# Nanobody variants against protein-L-isoaspartate O-methyltransferase

The target is protein-L-isoaspartate O-methyltransferase from Methanococcoides burtonii.

Target sequence: MIRALKANGTDQRVLNAMKKVPRHLFLPEDMQSFAYADTPLPIGYDQTISAPHMVAIMCDLLKITEGMTILEIGSGSGYNAAVMAELAGENGKVYTVERIPELVDLARNNLERAGYSNVTVVHDDGSCGLPEHAPYDRIAVTSVAPEVPPPLREQLSKNGIMVIPVGTQYQTLVVVKKDSKGNITHKAMGEVIFVPLIGKYGF

Starting nanobody, numbered sequentially along the chain: EVQLVESGGGQVETGGSLRLSCQASGSTFRLYDMAWFRQRPGKEREFVATIGASGSYTTYGSSVKGRFTISRDNAKSTVYLQMNSLKPEDTAVYYCYAVRGGESSWGQGTQVTVSS

Co-folded model of the target and the binder:
């Protein structure tokens, strides 16, 4: 896993974080042998853990530094939240929102077992963000929305970065930046395939 | 170290059957957990089936459960995927995968096309 991600130009800080996070603990027992294959894997409830290269790409684009407050939309197994928690360090904070109650429990249990106490899993409609702890230095969206949800743009801090897949028929990974004056820019990073974001500002 | 070569792909009509084979070489096959993955047109690679090194443990993806059967023959260093009741949505490149501890390998893939 790490050699392949390094060969693809993944940032060294992201490589170090992914090396530390025990990806196999975020998988069902029968999938644990395959944890480090560069592919999505089933976690139940018609959901998947993202392929290692997709986690690496998103974390590279987010430019996470120590002490940041991060919002994730779509907790899944909790793996990506753990990688972001490693990058943000012990003084950082990750809030991750999950709509599927069984995945909320799964992510909480996996994060506890892996030793990540600076991650909070919230059961809610992630398309609305999480206003009560806004603004966020970084926003990671791990499910495709038809367009960038307005609440997520509003909850992004000045000098913040959001990474989100958008589209209906074709999905594009988009980097959203807010500058020091609050102006928003978007940059398309290429075609991707994610599960749908279900909710008020999703599907 | 372990090298994997898939075979048995091809074109088949809806409702038909195919059997894929994956021949392993270059290492001790019986020590590897074996799996099949597939990549459908315009889709991400997805899990199909796995069989443990001992052969007594199998798991299937929900879309293939009850239609596909994974098996292995350790004497021939071969893993099989029996695909029954094929549907057009089973059209994909099928990949063999082997893992043992920190070692893993992918095959080159074999095309399966299911026509209506």
């Amino acid at each position: 896993m790490i050699r392949a991600l390094k060969a693809n130009g993944t940032d060294q800080r992201v490589l170090n974080a992914m090396k530390k996070v025990p990806r196999h603990l975020f998988l069902p027992e029968d999938m644990q042998s395959f944890a480090y294959a560069d592919t999505p894997l089933p976690i139940g409830y018609d959901q998947t853990i993202s392929a290692p290269h997709m986690v690496a790409i998103m974390c590279d684009l987010l430019k996470i530094t120590e002490g940041m407050t991060i919002l994730e939309i779509g907790s899944g197994s909790g793996y990506n939240a753990a990688v972001m928690a490693e990058l943000a360090g012990e003084n950082g904070k990750v809030y991750t929102v999950e709509r599927i109650p069984e995945l909320v429990d799964l992510a909480r249990n996996n994060l506890e077992r892996a030793g990540y106490s600076n991650v909070t899993v919230v059961h809610d409609d992630g398309s609305c963000g999480l206003p009560e702890h806004a603004p966020y230095d970084r926003i990671a969206v791990t499910s495709v929305a038809p367009e960038v949800p307005p609440p997520l743009r509003e909850q992004l801090s000045k000098n913040g970065i959001m990474v989100i897949p958008v589209g209906t028929q074709y999905q594009t990974l988009v980097v959203v930046k807010k500058d020091s004056k609050g102006n928003i820019t978007h940059k398309a990073m290429g075609e991707v395939i994610f599960v749908p974001l279900i909710g008020k500002y999703g599907f | 170290e372990v090298q994997l070569v898939e075979s048995g792909g091809g074109q088949v009509e809806t409702g038909g059957s195919l059997r894929l084979s994956c021949q392993a070489s270059g290492s001790t096959f019986r020590l590897y957990d074996m799996a099949w993955f597939r990549q459908r047109p315009g889709k991400e690679r997805e899990f199909v089936a796995t069989i443990g090194a001992s052969g007594s443990y199998t798991t299937y993806g929900s879309s293939v459960k009850g239609r596909f059967t994974i098996s292995r023959d350790n004497a021939k260093s071969t893993v099989y995927l029996q695909m029954n009741s094929l549907k057009p949505e089973d059209t994909a490149v099928y990949y063999c995968y082997a893992v043992r501890g920190g070692e893993s390998s992918w095959g080159q893939g074999t095309q399966v096309t299911v026509s209506s």

Every structure here is computed, and each substitution's effect is inferred from the modelled interface rather than measured.

## Variant 1

Does p.Ala35Arg give the binder better affinity than its parent, the best design so far?

Prediction: No, much poorer affinity. Ala35 in CDR1 rests against target Phe34, and with arginine the complex cannot be modelled reliably. A long, charged side chain probably does not fit beside that ring.

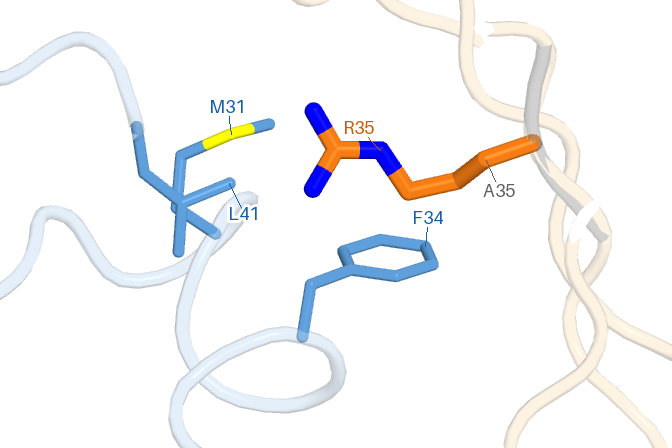
Substitution p.Ala35Arg on the parent's pose near target Met31, Phe34 and Leu41, with the old side chain gray, the new one orange and the target blue. Only one of the repeated predictions is pictured each time, with dashes for its possible hydrogen bonds; the description keeps to bonds found in a majority of the models.

## Variant 2

Is p.Arg100Lys likely to strengthen binding?

Prediction: Yes, likely. This CDR3 substitution keeps the positive charge, and neither residue touches the target consistently, so contacts do not explain the gain. Lys100 is carried forward.

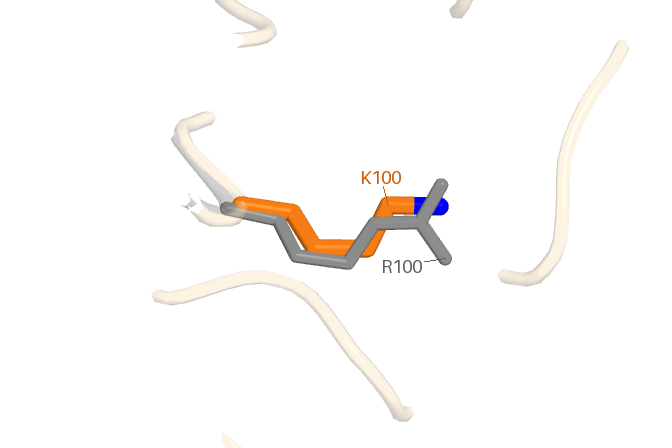
Substitution p.Arg100Lys, with no target residue close enough to draw.

## Variant 3

What should p.Asp33Val do to binding strength, if anything?

Prediction: Probably weaken it greatly. Binder Asp33 in CDR1 hydrogen-bonds to target Ser33 and lies against target Phe34. Valine's side chain cannot form that bond, which may be why no dependable binding arrangement emerges.

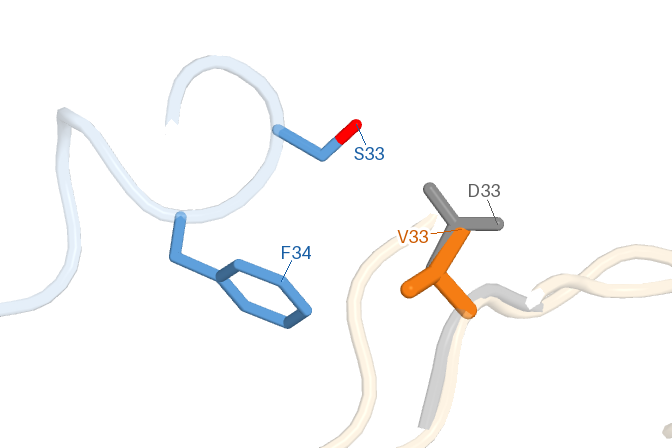
Substitution p.Asp33Val on the parent's pose, beside target Ser33 and Phe34.

## Variant 4

Does p.Thr50Ile leave affinity intact?

Prediction: No, affinity drops. Thr50 in CDR2 contacts target Phe34, whereas isoleucine meets target Leu41 and Pro42 in a different pose. The larger, more hydrophobic side chain may fit the original arrangement poorly.

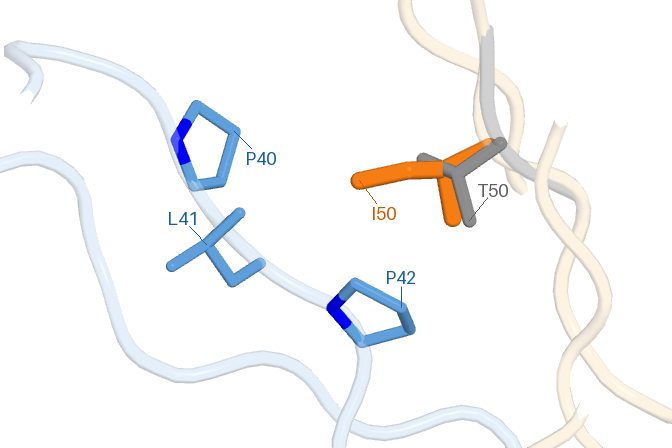
Substitution p.Thr50Ile near target Pro40, Leu41 and Pro42, with the parent laid onto the new pose.

## Variant 5

Does p.Asp33Asn/p.Tyr57Lys/p.Tyr97Trp improve on the parent's affinity?

Prediction: No, affinity is far poorer, and the binder's placement is uncertain. Asparagine removes the charge facing target Ser33, lysine replaces a CDR2 tyrosine that grazes the same serine, and tryptophan enlarges the CDR3 ring lying against target Phe34 and Ala37. Their effects cannot be separated.

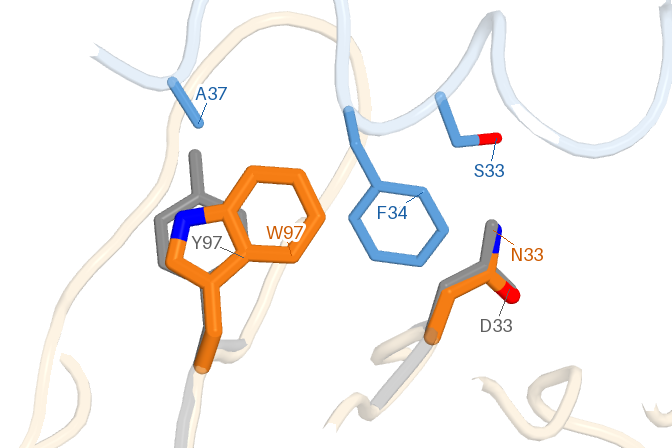
Substitutions p.Tyr97Trp and p.Asp33Asn on the parent's pose, near target Ser33, Phe34 and Ala37.

## Variant 6

Is p.Asp33Tyr likely to strengthen binding?

Prediction: No, it probably weakens it severely, leaving no trustworthy model of the complex. Tyrosine can hydrogen-bond, but its hydroxyl sits at the end of a bulky ring, presumably ill placed to replace aspartate's bond to target Ser33.

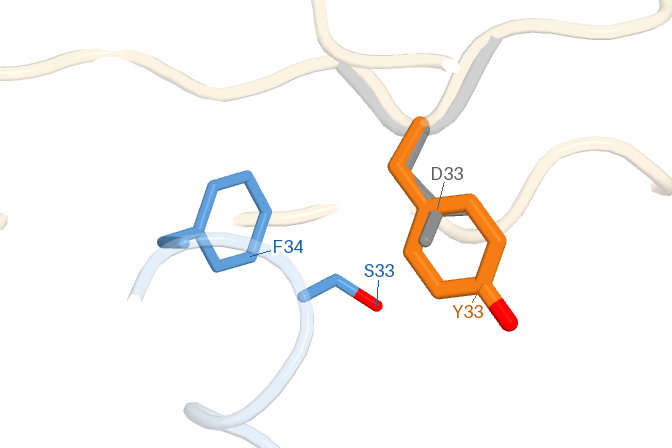
Substitution p.Asp33Tyr on the parent's pose, beside target Ser33 and Phe34.

## Variant 7

How would p.Gly52Leu be expected to affect binding?

Prediction: Probably strengthen it. Gly52 in CDR2 has no side chain and no lasting target contact, while leucine reaches target Phe34. Covering more of that hydrophobic ring plausibly explains the gain. Leu52 joins Lys100 in the parent.

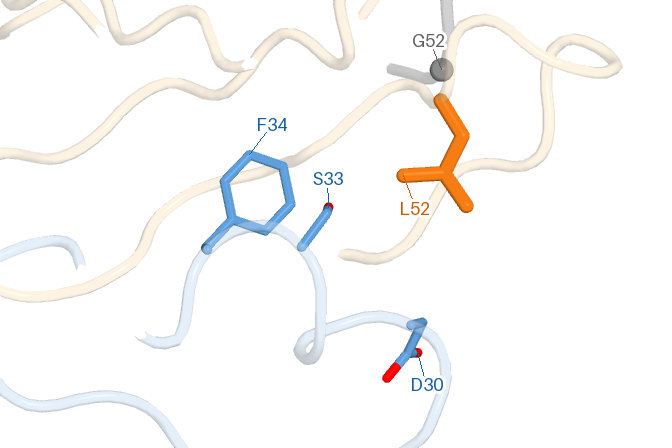
Substitution p.Gly52Leu near target Asp30, Ser33 and Phe34.

## Variant 8

Is affinity preserved with p.Leu52Ala?

Prediction: No, it falls. Alanine loses leucine's contact with target Phe34. Together with the glycine result, this suggests that position 52 needs enough length to reach the ring.

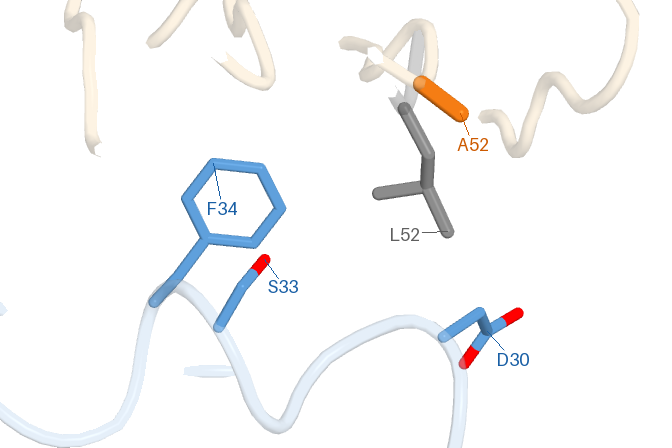
Substitution p.Leu52Ala near target Asp30, Ser33 and Phe34.

## Variant 9

Does p.Asp33Ser give better affinity than the parent has?

Prediction: No, much poorer affinity. Aspartate's hold on target Ser33 and Phe34 gives way to an unresolved pose. Since small, polar serine fares badly alongside valine and tyrosine, aspartate's particular reach or charge seems to matter.

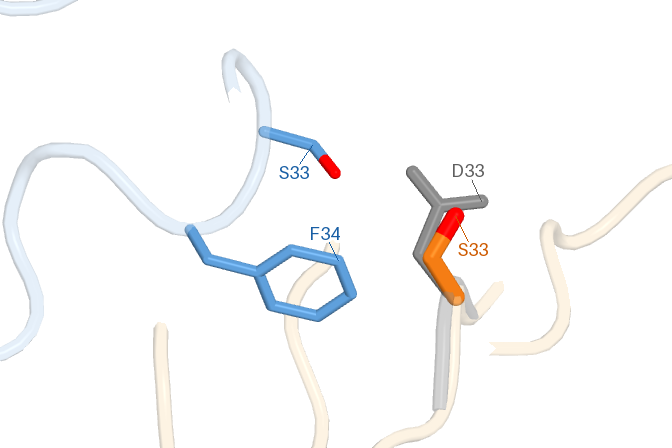
Substitution p.Asp33Ser on the parent's pose, beside target Ser33 and Phe34.

## Variant 10

Is p.Asp33Ser/p.Tyr97Arg/p.Val99Phe likely to tighten binding?

Prediction: No, it probably loosens it greatly, and no convincing complex forms. In CDR3, arginine brings charge where Tyr97 meets target Phe34 and Ala37, and phenylalanine adds bulk where Val99 meets target Ser33 and Phe34. Serine at binder position 33 is already highly damaging alone, so these additions cannot be judged.

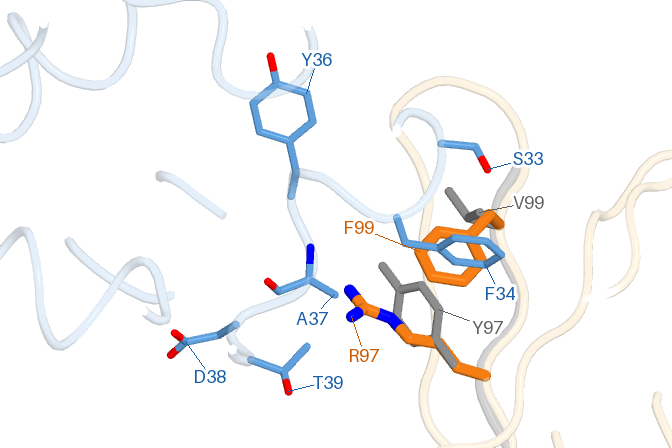
Substitutions p.Tyr97Arg and p.Val99Phe on the parent's pose, near target Ser33, Phe34, Tyr36 and Ala37.

## Variant 11

What would p.Thr50Asp/p.Leu52Phe/p.Tyr57His do to binding strength?

Prediction: Probably reduce it sharply, with no reliable placement of the binder. In the parent's CDR2, Thr50 and Leu52 touch target Phe34, and Tyr57 touches target Asp30. Charge or crowding beside the phenylalanine could be responsible, but no substitution is isolated.

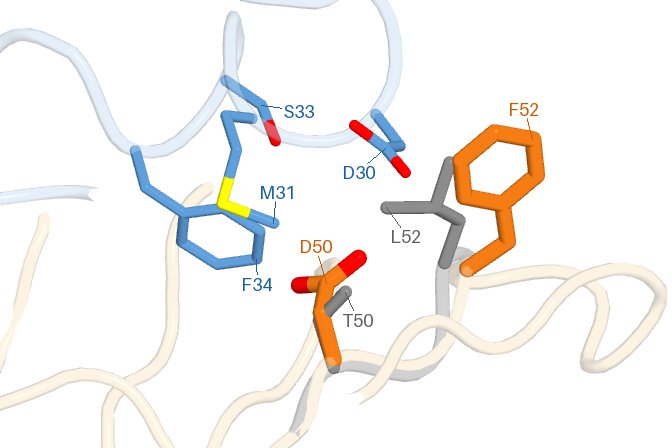
Substitutions p.Thr50Asp and p.Leu52Phe on the parent's pose, near target Asp30, Met31, Ser33 and Phe34.

## Variant 12

Does p.Glu103Pro leave affinity intact?

Prediction: No, affinity drops steeply and the pose becomes uncertain. Glu103 has no persistent target contact, so lost contacts offer no explanation. Proline restricts the backbone and might distort CDR3, which carries Tyr97 and Val99.

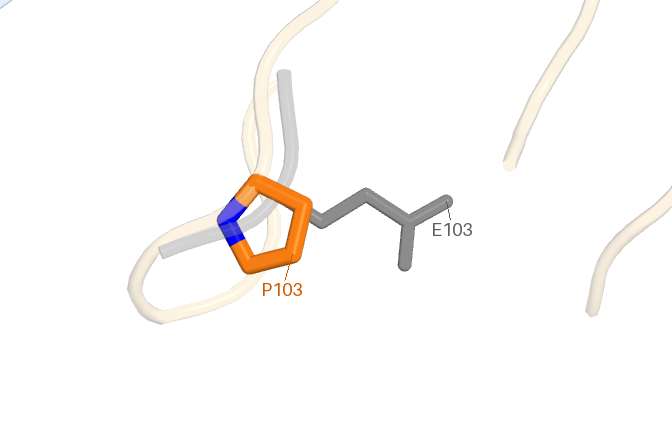
Substitution p.Glu103Pro on the parent's pose, with no target residue close enough to draw.

## Variant 13

Does p.Asp33Leu/p.Tyr57Leu/p.Tyr97Asp offer better affinity than the parent?

Prediction: No, far poorer, without a credible binding arrangement. The binder gives up the carboxylate bonded to target Ser33, the ring beside target Asp30, and the ring against target Phe34 and Ala37. Any of these could contribute.

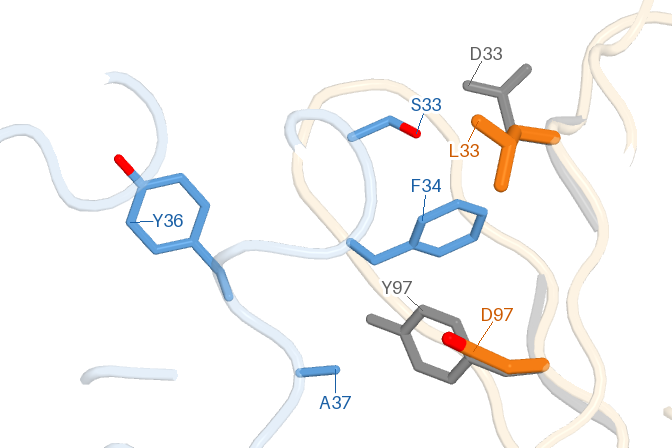
Substitutions p.Asp33Leu and p.Tyr97Asp on the parent's pose, near target Ser33, Phe34, Tyr36 and Ala37.

## Variant 14

Is p.Thr59Tyr likely to strengthen binding?

Prediction: No, it probably weakens it. Both residues at this CDR2 position touch target Asp30 and Met31, but only threonine hydrogen-bonds to Asp30. Binder Tyr57 takes up a bond to that aspartate, while Leu52 loses target Phe34. The rearrangement appears to cost more than it returns.

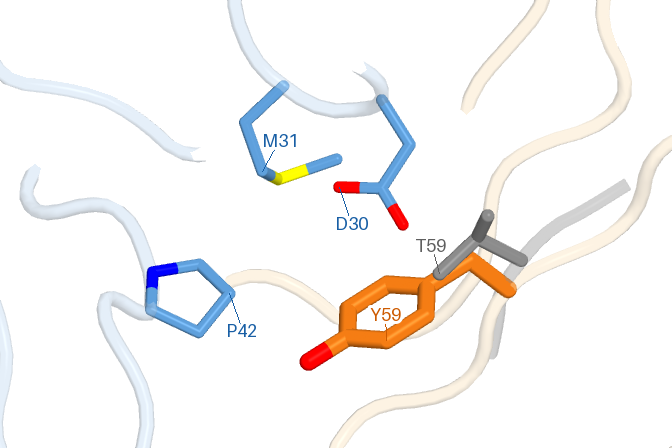
Substitution p.Thr59Tyr near target Asp30, Met31 and Pro42.

## Variant 15

What effect on binding is expected from p.Tyr97Asp?

Prediction: Probably a large loss. Tyrosine lies against target Phe34 and Ala37, whereas aspartate only brushes target Met31 in an altered pose. A short, charged side chain seems a poor match for this nonpolar patch, and could by itself account for variant 13.

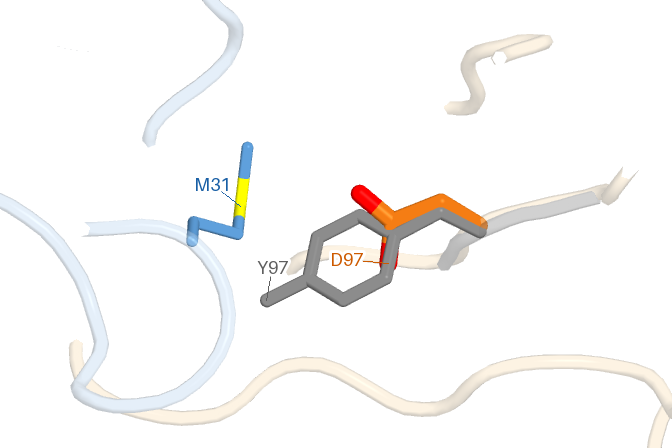
Substitution p.Tyr97Asp near target Met31, with the parent laid onto the new pose.

## Variant 16

Does affinity hold up with p.Ala35Met/p.Tyr57Arg/p.Tyr97Arg?

Prediction: No, it falls a long way, and the modelled complex is unreliable. Methionine adds bulk at target Phe34, while arginines replace the tyrosines contacting target Asp30 and the Phe34 and Ala37 patch. Earlier results make binder positions 35 and 97 suspects, though neither is singled out.

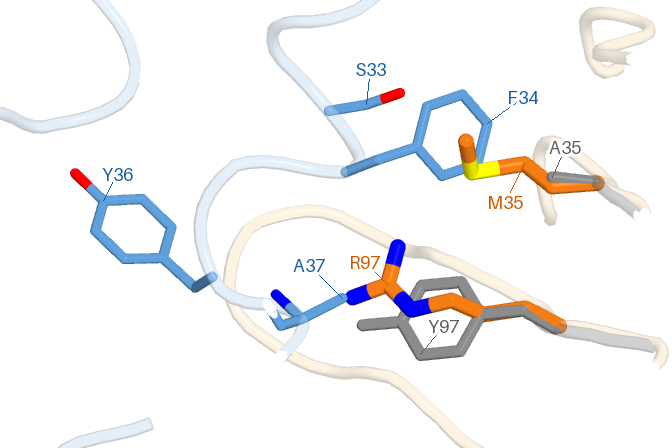
Substitutions p.Tyr97Arg and p.Ala35Met on the parent's pose, near target Ser33, Phe34, Tyr36 and Ala37.

## Variant 17

Does p.Ala35Gly give better affinity than the parent has?

Prediction: No, about equal affinity. Without alanine's methyl group, contact with target Phe34 becomes marginal. Set beside the arginine result, this suggests that staying small matters more here than the contact itself. The parent keeps Ala35.

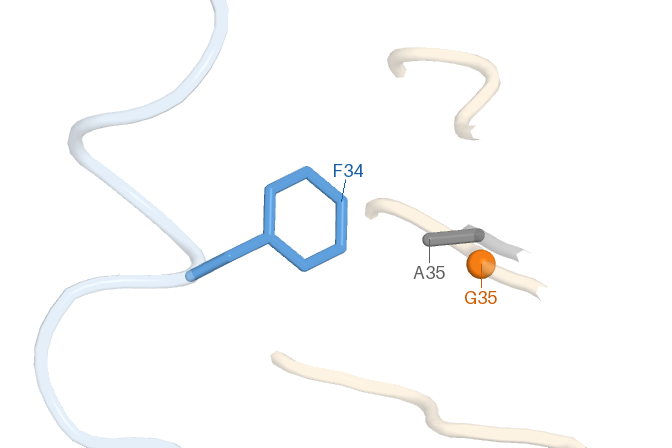
Substitution p.Ala35Gly beside target Phe34.

## Variant 18

Is p.Arg30Ser/p.Met34Phe/p.Ser104Gly likely to strengthen binding?

Prediction: Yes, likely. Binder positions 30 in CDR1 and 104 in CDR3 make no sustained target contact before or after, and binder residue 34 in CDR1 only skims target Phe34 in either form. Contacts do not explain the gain, and no single substitution can be credited. All three are kept.

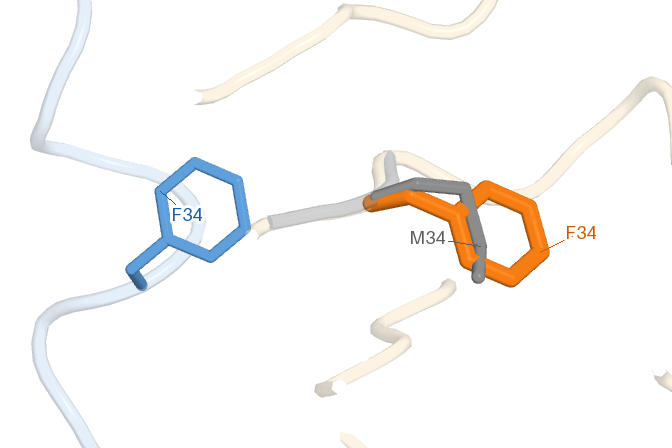
Substitution p.Met34Phe in the binder, beside the target's own Phe34.

## What does this target want from a binder?

The best design is variant 18, carrying p.Arg30Ser/p.Met34Phe/p.Gly52Leu/p.Arg100Lys/p.Ser104Gly. Its interface is confidently modelled, and its predicted binding is far better than the starting nanobody's.

Final sequence: EVQLVESGGGQVETGGSLRLSCQASGSTFSLYDFAWFRQRPGKEREFVATILASGSYTTYGSSVKGRFTISRDNAKSTVYLQMNSLKPEDTAVYYCYAVKGGEGSWGQGTQVTVSS

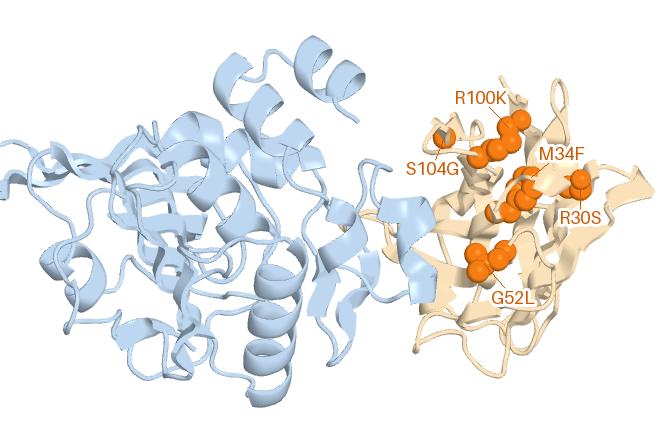
The whole final complex, with the target pale blue, the binder pale orange and side chains that differ from the start as orange spheres.

The predictions favor surrounding the target's helical Phe34 with well-fitted binder side chains: small alanine or glycine at 35, compact threonine at 50, a leucine long enough to reach from 52, tyrosine at 97 and valine at 99. At the edge of this cluster, they favor binder Asp33 hydrogen-bonding to target Ser33 and binder Thr59 hydrogen-bonding to target Asp30.

The nanobody's framework completes the interface, with Phe37 on target Thr39 and Leu41, Glu44 on Pro40, Phe47 on Met31 and Pro42, and Trp106 on Thr39. No variant changes these, so their preferences remain untested.

The predictions disfavor replacing binder Asp33, adding bulk at 35, 50 or 59, shortening Leu52, putting aspartate at 97 and introducing proline at 103. They also reward some substitutions with little or no target contact, such as Lys100, for reasons the modelled interface does not reveal.